The binder covers a face of a bacterial CSD domain-containing protein where β-strands expose phenylalanine, tyrosine and histidine side chains, bordered by loops rich in lysine. Cold-shock domains typically use such a face to hold single-stranded nucleic acids. The binder is an antibody Fv.

Target: MARGRVKRFDEKKGYGFIEWEGGGPDVFVHYSDIVGEGYRSLSPGDEVEFDLAEGEKGPKALNVRKINSEE

Starting Fv: VH: QVQLVQSGAEVKKPGSSVKVSCKASGGDTSRFGASWVRQAPGQGLEYLGYINSGTGTLNYNEKFKGRVTITADKSTSTAYMELSSLRSEDTAVYYCARPVFSETTYYELELVWGQGTMVTVSS VL: DVVMTQSPLSLPVTLGQPASISCRSSQSLLNKYGDNQLNWFQQRPGQSPRRLIYKASNRASGVPDRFSGSGSGTDFTLKISRVEAEDVGVYYCMQELKDPDTFGQGTKLEIK

Backbone model:
Amino acid sequence: MARGRVKRFDEKKGYGFIEWEGGGPDVFVHYSDIVGEGYRSLSPGDEVEFDLAEGEKGPKALNVRKINSEE
Amino acid sequence: QVQLVQSGAEVKKPGSSVKVSCKASGGDTSRFGASWVRQAPGQGLEYLGYINSGTGTLNYNEKFKGRVTITADKSTSTAYMELSSLRSEDTAVYYCARPVFSETTYYELELVWGQGTMVTVSS
Amino acid sequence: DVVMTQSPLSLPVTLGQPASISCRSSQSLLNKYGDNQLNWFQQRPGQSPRRLIYKASNRASGVPDRFSGSGSGTDFTLKISRVEAEDVGVYYCMQELKDPDTFGQGTKLEIK
Repeated sequence: MARGRVKRFDEKKGYGFIEWEGGGPDVFVHYSDIVGEGYRSLSPGDEVEFDLAEGEKGPKALNVRKINSEE
Repeated sequence: QVQLVQSGAEVKKPGSSVKVSCKASGGDTSRFGASWVRQAPGQGLEYLGYINSGTGTLNYNEKFKGRVTITADKSTSTAYMELSSLRSEDTAVYYCARPVFSETTYYELELVWGQGTMVTVSS
Repeated sequence: DVVMTQSPLSLPVTLGQPASISCRSSQSLLNKYGDNQLNWFQQRPGQSPRRLIYKASNRASGVPDRFSGSGSGTDFTLKISRVEAEDVGVYYCMQELKDPDTFGQGTKLEIK
């Protein structure tokens, strides 16, 4: 279970990137991989947990969920 | 490959409404975004609005003052654009378009367009 | 609305020669992430538009490398290094930074 902060998210196109706490390249996220029912969206600055996976063009996030910003 | 197929040409009277459909088929149809653009004969392109039913985002060009309604149906992978209170200047080809990407591409690399729907508004 | 101004509006070109189309926006198209939200489209006679360039300089999939985009902020250029017969059509720039998306007037490229 990796953690990061949403760097950007384009709600019109449904994808964005997460700045991973472990460092390295930004992690791709698509709205279909955000946990939940109904509308699935993220905002820049959201703190998230996710499963880090390797995609063909770089790292991607699966099972993304927002977490409490107070830790 | 994703293909966008639009409904057929329509001839309408002023004051009526038209609803154009845009069905996605082939490839990954789980993505439900559509932008709508029109082109009057011999003229340039004009943006109407977009919907992304996955993220819940929806936007209209305010030039049309609420005459445009854009919707989507997840179960049929179909987006719709309805233009009401038609005027002769609404005569145009109406296009839908959506970004297409796979799990192996992380950038918007292609924008797929429908074939266009001619809407003619005449008395 | 962001106003997009293209020049020239008509571009007759000799086959095999370069072509250049300018697009100017009424405000900067840089977003908060440093990306220029500027697209170039090609519309061949009788066809739907096709995206050539996104984010000012990135070629879309399947677009020949003779097409290139450049510029930042408010001034953008589409270049064709060697015009071919299939390049005949109208070229549009479009911004997607501010709603509503807006297009330039179009540049009609013809072989002279």

Every structure and binding effect here is computed; none was measured. H: and L: mark the binder's heavy and light chains, and unprefixed residues belong to the target. Numbering is sequential along each chain and follows no antibody scheme.

In the starting model, CDR-H3 lies across Tyr15, Phe17, Phe28 and His30 and reaches the Lys57 loop. CDR-H1 meets Tyr31, CDR-H2 follows Glu11 and Lys12, and light-chain carboxylates pair with Arg8, Lys12 and Lys13. Each mutant is built on and compared with the reference, the best design so far.

## Mutant 1

H:Thr55His + H:Thr105Glu + L:Tyr33Asn spans both chains. H:Thr55 rests against Phe9, Glu11 and Tyr31 and hydrogen-bonds to the Glu11 backbone, while H:Thr105 touches Lys57 and L:Tyr33 touches Arg8. The predicted effect on binding: probable impairment, and a large one.

The mutant cannot be placed reliably on the target, so its contacts offer no explanation. The swaps are dropped.

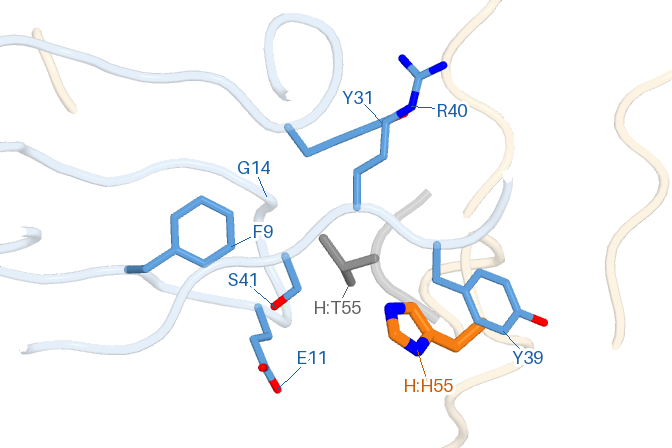
H:Thr55His laid onto the reference pose near Phe9, Glu11 and Tyr31, with the old side chain gray, the new one orange and target residues blue. Here and below, any dashes link polar atoms that lie close in one sampled model; the text counts only contacts that most of the models share.

## Mutant 2

In H:Tyr50Phe + H:Tyr106Arg + L:Lys32Val, the most engaged residue is H:Tyr106, which covers Phe28 and the Lys57 loop and bonds to the Gly58 backbone. H:Tyr50 lies against Lys12, and L:Lys32 grazes Pro44. With these swaps in place, predicted binding is about the same as for the reference, which stays.

H:Phe50 still meets Lys12, and L:Val32 has no lasting contact. H:Arg106 lies along Phe28 and Lys57 and bonds to the Lys57 and Pro59 backbones, perhaps compensating for the lost ring.

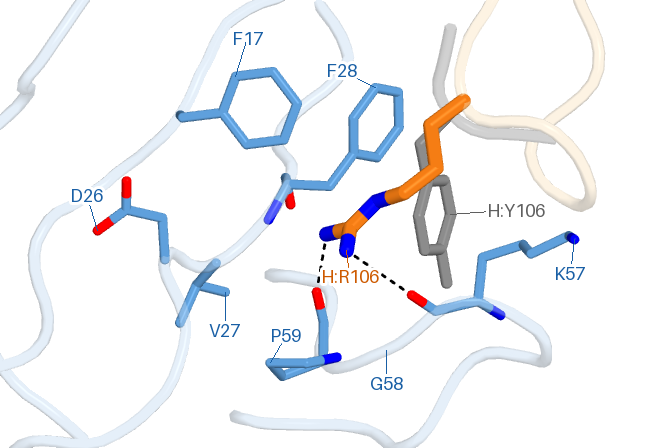
H:Tyr106Arg with Phe28, Lys57, Gly58 and Pro59.

## Mutant 3

H:Thr55Val + H:Thr104Asp + H:Thr105Gln replaces threonines beside Glu11, Glu56 and Lys57, respectively. Modelled binding is essentially unaffected, and the reference stands.

Valine, similar in shape to threonine, keeps the packing without the hydrogen bond. H:Asp104 sits near the like charge of Glu56, and H:Gln105 only brushes Lys57.

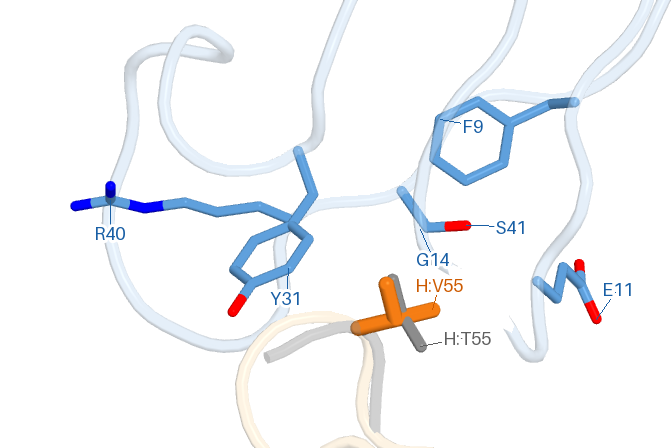
H:Thr55Val with Phe9, Glu11 and Tyr31.

## Mutant 4

H:Arg31Asp reverses the charge of a CDR-H1 residue that skims His30 and Tyr31. If it is introduced, binding is expected to improve. This mutant becomes the reference.

The aspartate nestles against Tyr31 and hydrogen-bonds to it. Either that contact or the removal of positive charge near a lysine-rich surface could explain the gain.

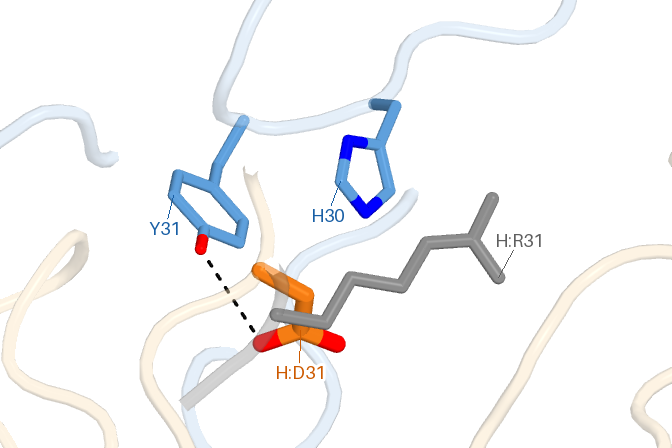
H:Arg31Asp with His30 and Tyr31.

## Mutant 5

H:Asp31Glu lengthens the side chain bonded to Tyr31. Introducing it is predicted to leave binding intact, and aspartate is retained.

Glutamate loses the bond and only grazes His30 and Tyr31. This suggests that charge matters more here than the particular hydrogen bond.

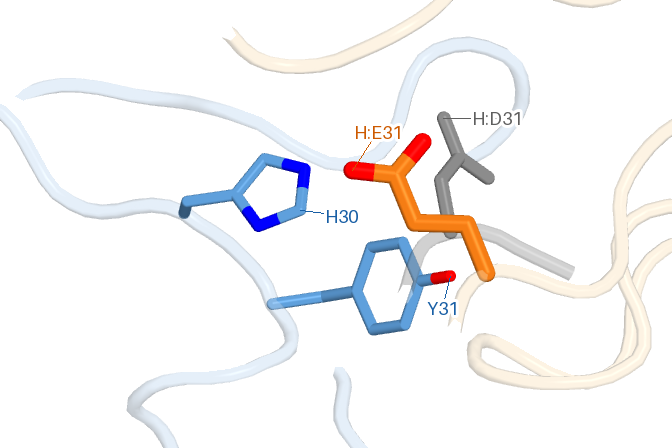
H:Asp31Glu with His30 and Tyr31.

## Mutant 6

H:Thr55His + H:Phe101Glu + L:Lys55Val replaces the threonine beside Glu11, a CDR-H3 ring against Tyr15, Phe28 and His30, and a lysine near Arg8. On this prediction, the swaps would make binding weaker, so none is kept.

H:His55 moves to Tyr39, Arg40 and Ser41, and neighbouring backbone hydrogen bonds disappear. H:Glu101 leaves the aromatic patch to pair with Lys57, while L:Val55 has no stable partner. Displacement of CDR-H2 or lost nonpolar packing may be responsible.

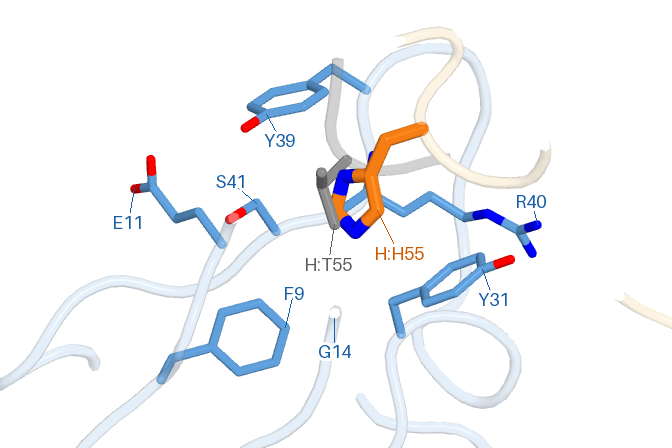
H:Thr55His with Glu11, Tyr39, Arg40 and Ser41.

## Mutant 7

H:Phe101Leu changes only the ring against Tyr15, Phe28 and His30. The computed verdict on binding: probable improvement, by a wide margin. This is the new reference.

Leucine keeps Phe28 and His30. Nearby, H:Tyr106 gains Phe17, H:Tyr107 makes a backbone hydrogen bond to Tyr15, and H:Glu108 settles against Lys13, although H:Asp31 loses its bond to Tyr31. A smaller hydrophobic side chain plausibly lets the whole loop seat more closely.

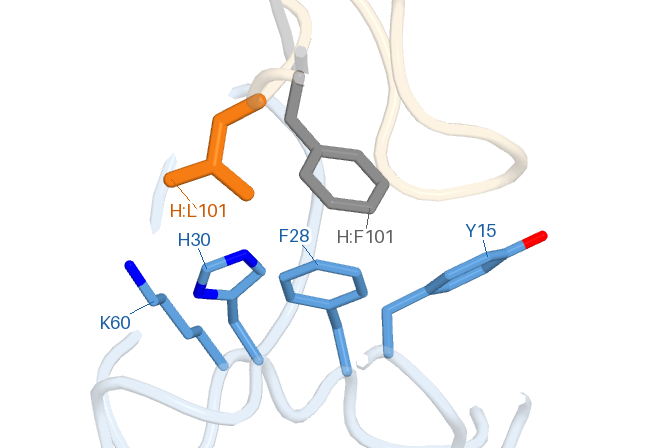
H:Phe101Leu with Tyr15, Phe28 and His30.

## Mutant 8

H:Glu103Asp shortens a CDR-H3 residue in marginal contact with Lys57. With it in place, predicted binding is weaker than for the reference, so glutamate stays.

Aspartate is equally marginal, and a hydrogen bond from L:Lys55 to Tyr15 is lost elsewhere. The local contacts do not explain the decline.

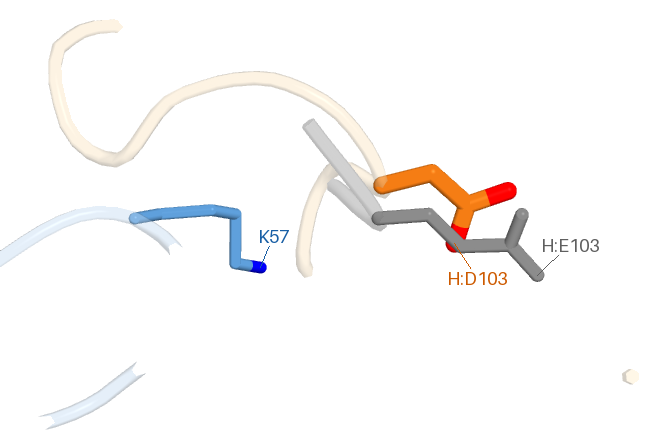
H:Glu103Asp with Lys57.

## Mutant 9

H:Ser30Thr + H:Ala34Glu + H:Tyr50Phe alters two CDR-H1 residues without lasting contacts and the CDR-H2 ring against Lys12. Modelled binding improves, and all three swaps enter the reference.

H:Thr30 meets His30, and H:Asp31 hydrogen-bonds to His30 and Tyr31. H:Phe50 keeps Lys12, while H:Glu34 finds no target partner. The bonds from H:Tyr47 to Lys12 and H:Gly54 to Arg40 lapse. A closer CDR-H1 fit may outweigh those losses, but no single swap can be credited.

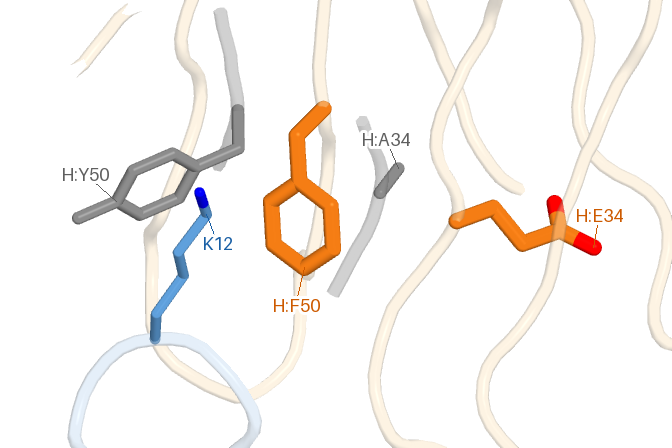
H:Tyr50Phe and H:Ala34Glu, shown with Lys12.

## Mutant 10

H:Phe32Glu replaces a CDR-H1 ring set among Lys13, Tyr15, Phe28 and His30. If it is introduced, binding is expected to weaken sharply. Phenylalanine stays.

Glutamate makes only a backbone hydrogen bond to Tyr31, and H:Thr30 and H:Asp31 release His30. A carboxylate is costly to strip of water and probably cannot replace nonpolar packing on this aromatic patch.

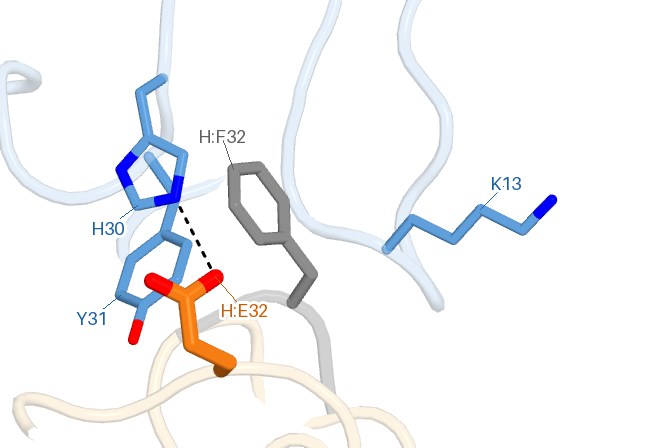
H:Phe32Glu with Lys13, His30 and Tyr31, the old binder laid onto the new pose.

## Mutant 11

L:Asp101Met removes a CDR-L3 salt bridge to Lys12. Introducing it is predicted to leave binding intact, and the reference is unchanged.

Methionine scarcely reaches Lys12, while H:Asp28 gains a salt bridge to Lys57. L:Asp99 also pairs with Lys12 in the reference, which may make L:Asp101 dispensable.

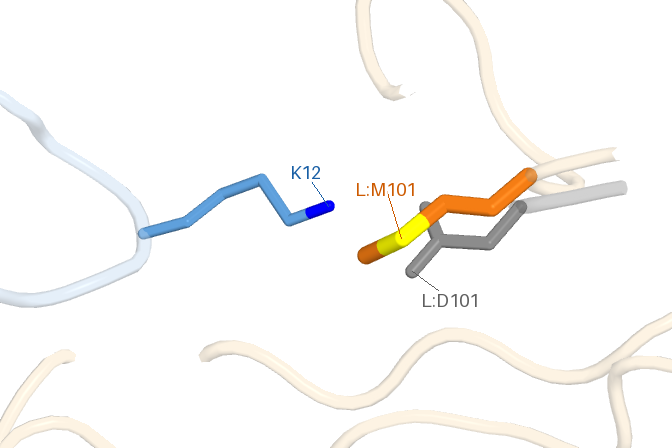
L:Asp101Met with Lys12.

## Mutant 12

H:Phe32Leu + H:Phe50Tyr + L:Gln37Leu changes the ring on the aromatic patch, the ring against Lys12 and a CDR-L1 residue without a stable contact. On this prediction, binding would be little different, and the swaps are not adopted.

H:Leu32 keeps Lys13 and Tyr15 but gives up Phe28 and His30. H:Tyr50 adds a bond to the Lys12 backbone, and L:Leu37 remains unengaged. Leucine may preserve enough nonpolar contact, though gains elsewhere could mask a cost.

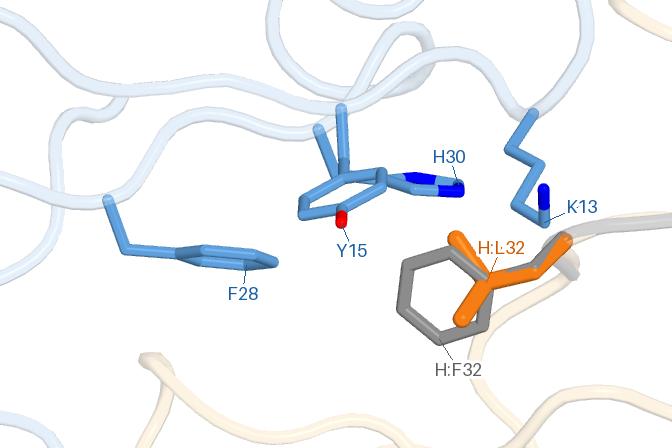
H:Phe32Leu with Lys13, Tyr15, Phe28 and His30.

## Mutant 13

H:Asn52Trp replaces the CDR-H2 amide that hydrogen-bonds to the backbone of Lys12 and Lys13. The predicted effect on binding: probable impairment, and severe. Asparagine is retained.

No dependable bound arrangement emerges. The bulky indole presumably neither fits against this loop nor reproduces the amide's bonds.

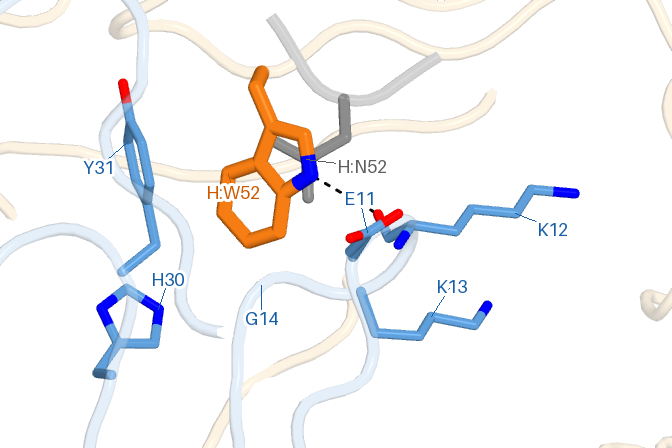
H:Asn52Trp with Glu11, Lys12, Lys13 and Gly14.

## Mutant 14

H:Gly54Ile + H:Thr55Tyr + H:Ser102Trp adds bulk throughout. H:Gly54 skims Tyr31, Tyr39 and Arg40; H:Thr55 touches Tyr31 and now bonds to the Lys12 backbone; H:Ser102 brushes Lys57. With these swaps in place, computed binding is weaker than for the reference, which stays.

H:Ile54 and H:Tyr55 both lean on Tyr39, while H:Trp102 remains peripheral. H:Asn52 loses its bond to Lys13 and H:Thr57 leaves Lys12, suggesting that bulk draws CDR-H2 away from that loop.

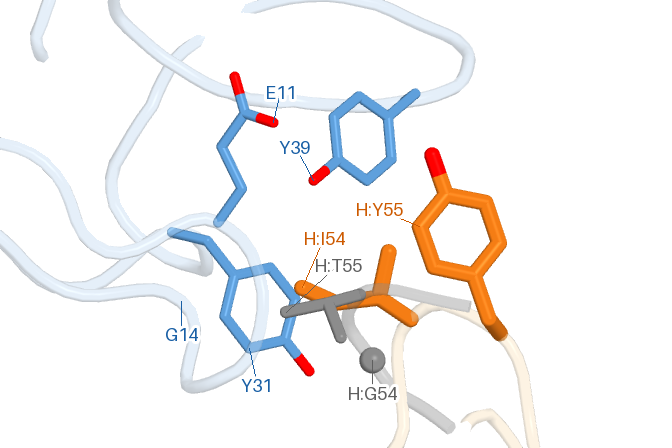
H:Thr55Tyr and H:Gly54Ile with Tyr31 and Tyr39, the old binder laid onto the new pose.

## Mutant 15

H:Thr55Val, now alone, removes the hydroxyl from a residue that touches Tyr31 and bonds to the Lys12 backbone. Predicted binding is essentially unaffected, and threonine remains.

Valine keeps Tyr31, although the bond and the H:Thr57 contact with Lys12 go. As in mutant 3, compact shape seems more important than the hydroxyl.

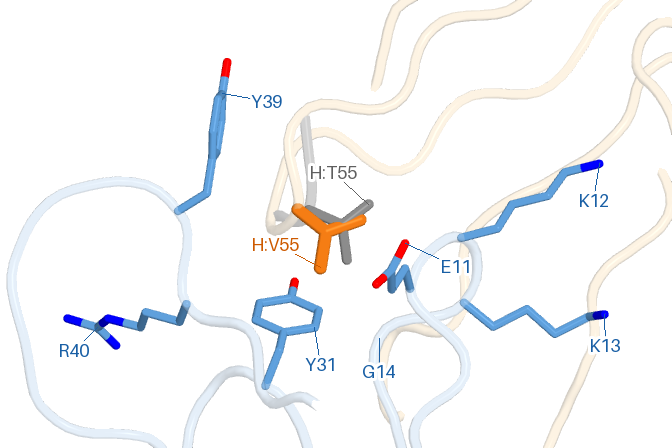
H:Thr55Val with Lys12 and Tyr31.

## Mutant 16

H:Phe32Arg + H:Thr105His + L:Tyr33Gly replaces the ring on the aromatic patch, a threonine grazing Lys57, and a tyrosine that lies on Arg8 and Pro44 and bonds to the Phe9 backbone. If these are introduced, binding is expected to weaken greatly. None is kept.

H:Arg32 makes only glancing contacts, H:His105 stays marginal, and L:Gly33 loses hold of the target. Losing both rings is the likely cause, though their shares cannot be separated.

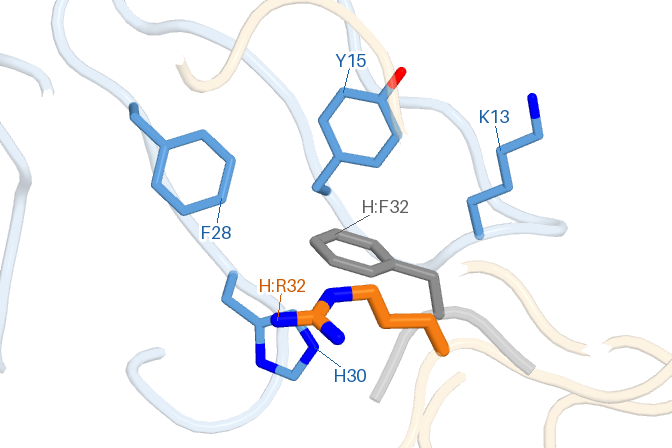
H:Phe32Arg with Lys13, Tyr15, Phe28 and His30.

## Mutant 17

H:Ser102Glu puts an acid at a CDR-H3 position that brushes Lys57. Introducing it is predicted to leave binding intact, and serine stays.

H:Tyr106 gains contact with Gly55, but the glutamate forms no salt bridge, probably remaining mostly in solvent.

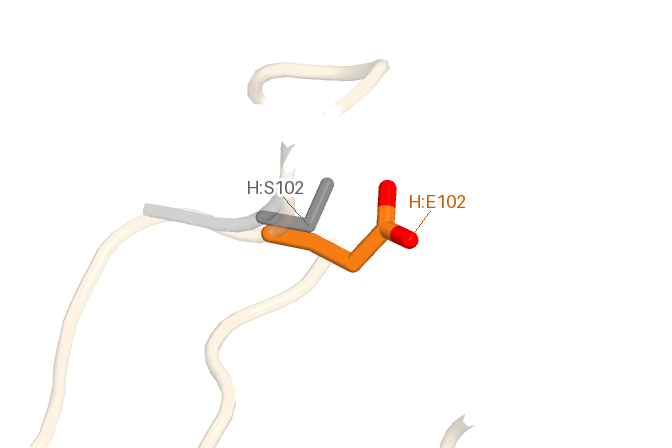
H:Ser102Glu, with no target residue close enough to draw.

## Mutant 18

L:Asp35Glu lengthens the CDR-L1 acid paired with Arg8. On this prediction, the swap would make binding no different, and it is not carried forward.

The salt bridge persists, presumably because these flexible side chains accommodate the extra length.

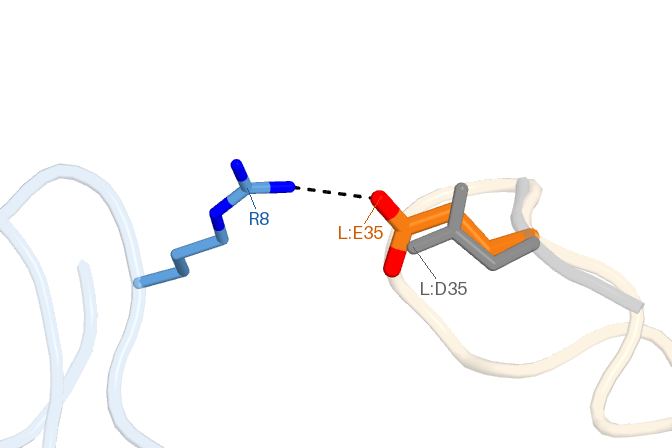
L:Asp35Glu with Arg8.

## The resulting design

The best design overall is mutant 9, which differs from the start by H:Ser30Thr + H:Arg31Asp + H:Ala34Glu + H:Tyr50Phe + H:Phe101Leu. Its predicted binding is far better than that of the starting Fv, and its interface is modelled with confidence.

Final Fv: VH: QVQLVQSGAEVKKPGSSVKVSCKASGGDTTDFGESWVRQAPGQGLEYLGFINSGTGTLNYNEKFKGRVTITADKSTSTAYMELSSLRSEDTAVYYCARPVLSETTYYELELVWGQGTMVTVSS VL: DVVMTQSPLSLPVTLGQPASISCRSSQSLLNKYGDNQLNWFQQRPGQSPRRLIYKASNRASGVPDRFSGSGSGTDFTLKISRVEAEDVGVYYCMQELKDPDTFGQGTKLEIK

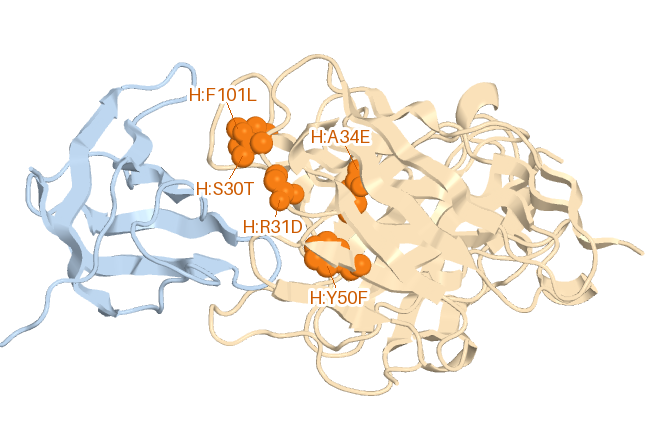
The whole final complex, with the target pale blue, the binder pale orange and side chains that differ from the start as orange spheres.

## What this target wants

The predictions favor nonpolar side chains over the aromatic strands. H:Phe32 covers Tyr15, Phe28 and His30, with leucine tolerated there in one combination. Leucine is much preferred to phenylalanine at H:101, where it finally rests on Phe28 and Lys57. H:Tyr106 and H:Tyr107 extend the cover to the Lys57 loop and Phe17.

Around that core, they favor an acid over arginine at H:31, asparagine at H:52 for the Lys12–Lys13 backbone, and compact threonine or valine at H:55. L:Tyr33 and either acid at L:35 meet Arg8. L:Glu96 and L:Asp99 pair with Lys13 and Lys12, while L:Asp101 appears replaceable.

They disfavor glutamate at H:32, tryptophan at H:52 and, for unclear reasons, aspartate at H:103. Arginine at H:32, glutamate at H:101, bulk at H:54 or H:55 and loss of L:Tyr33 also look best avoided, although that evidence comes only from combined swaps.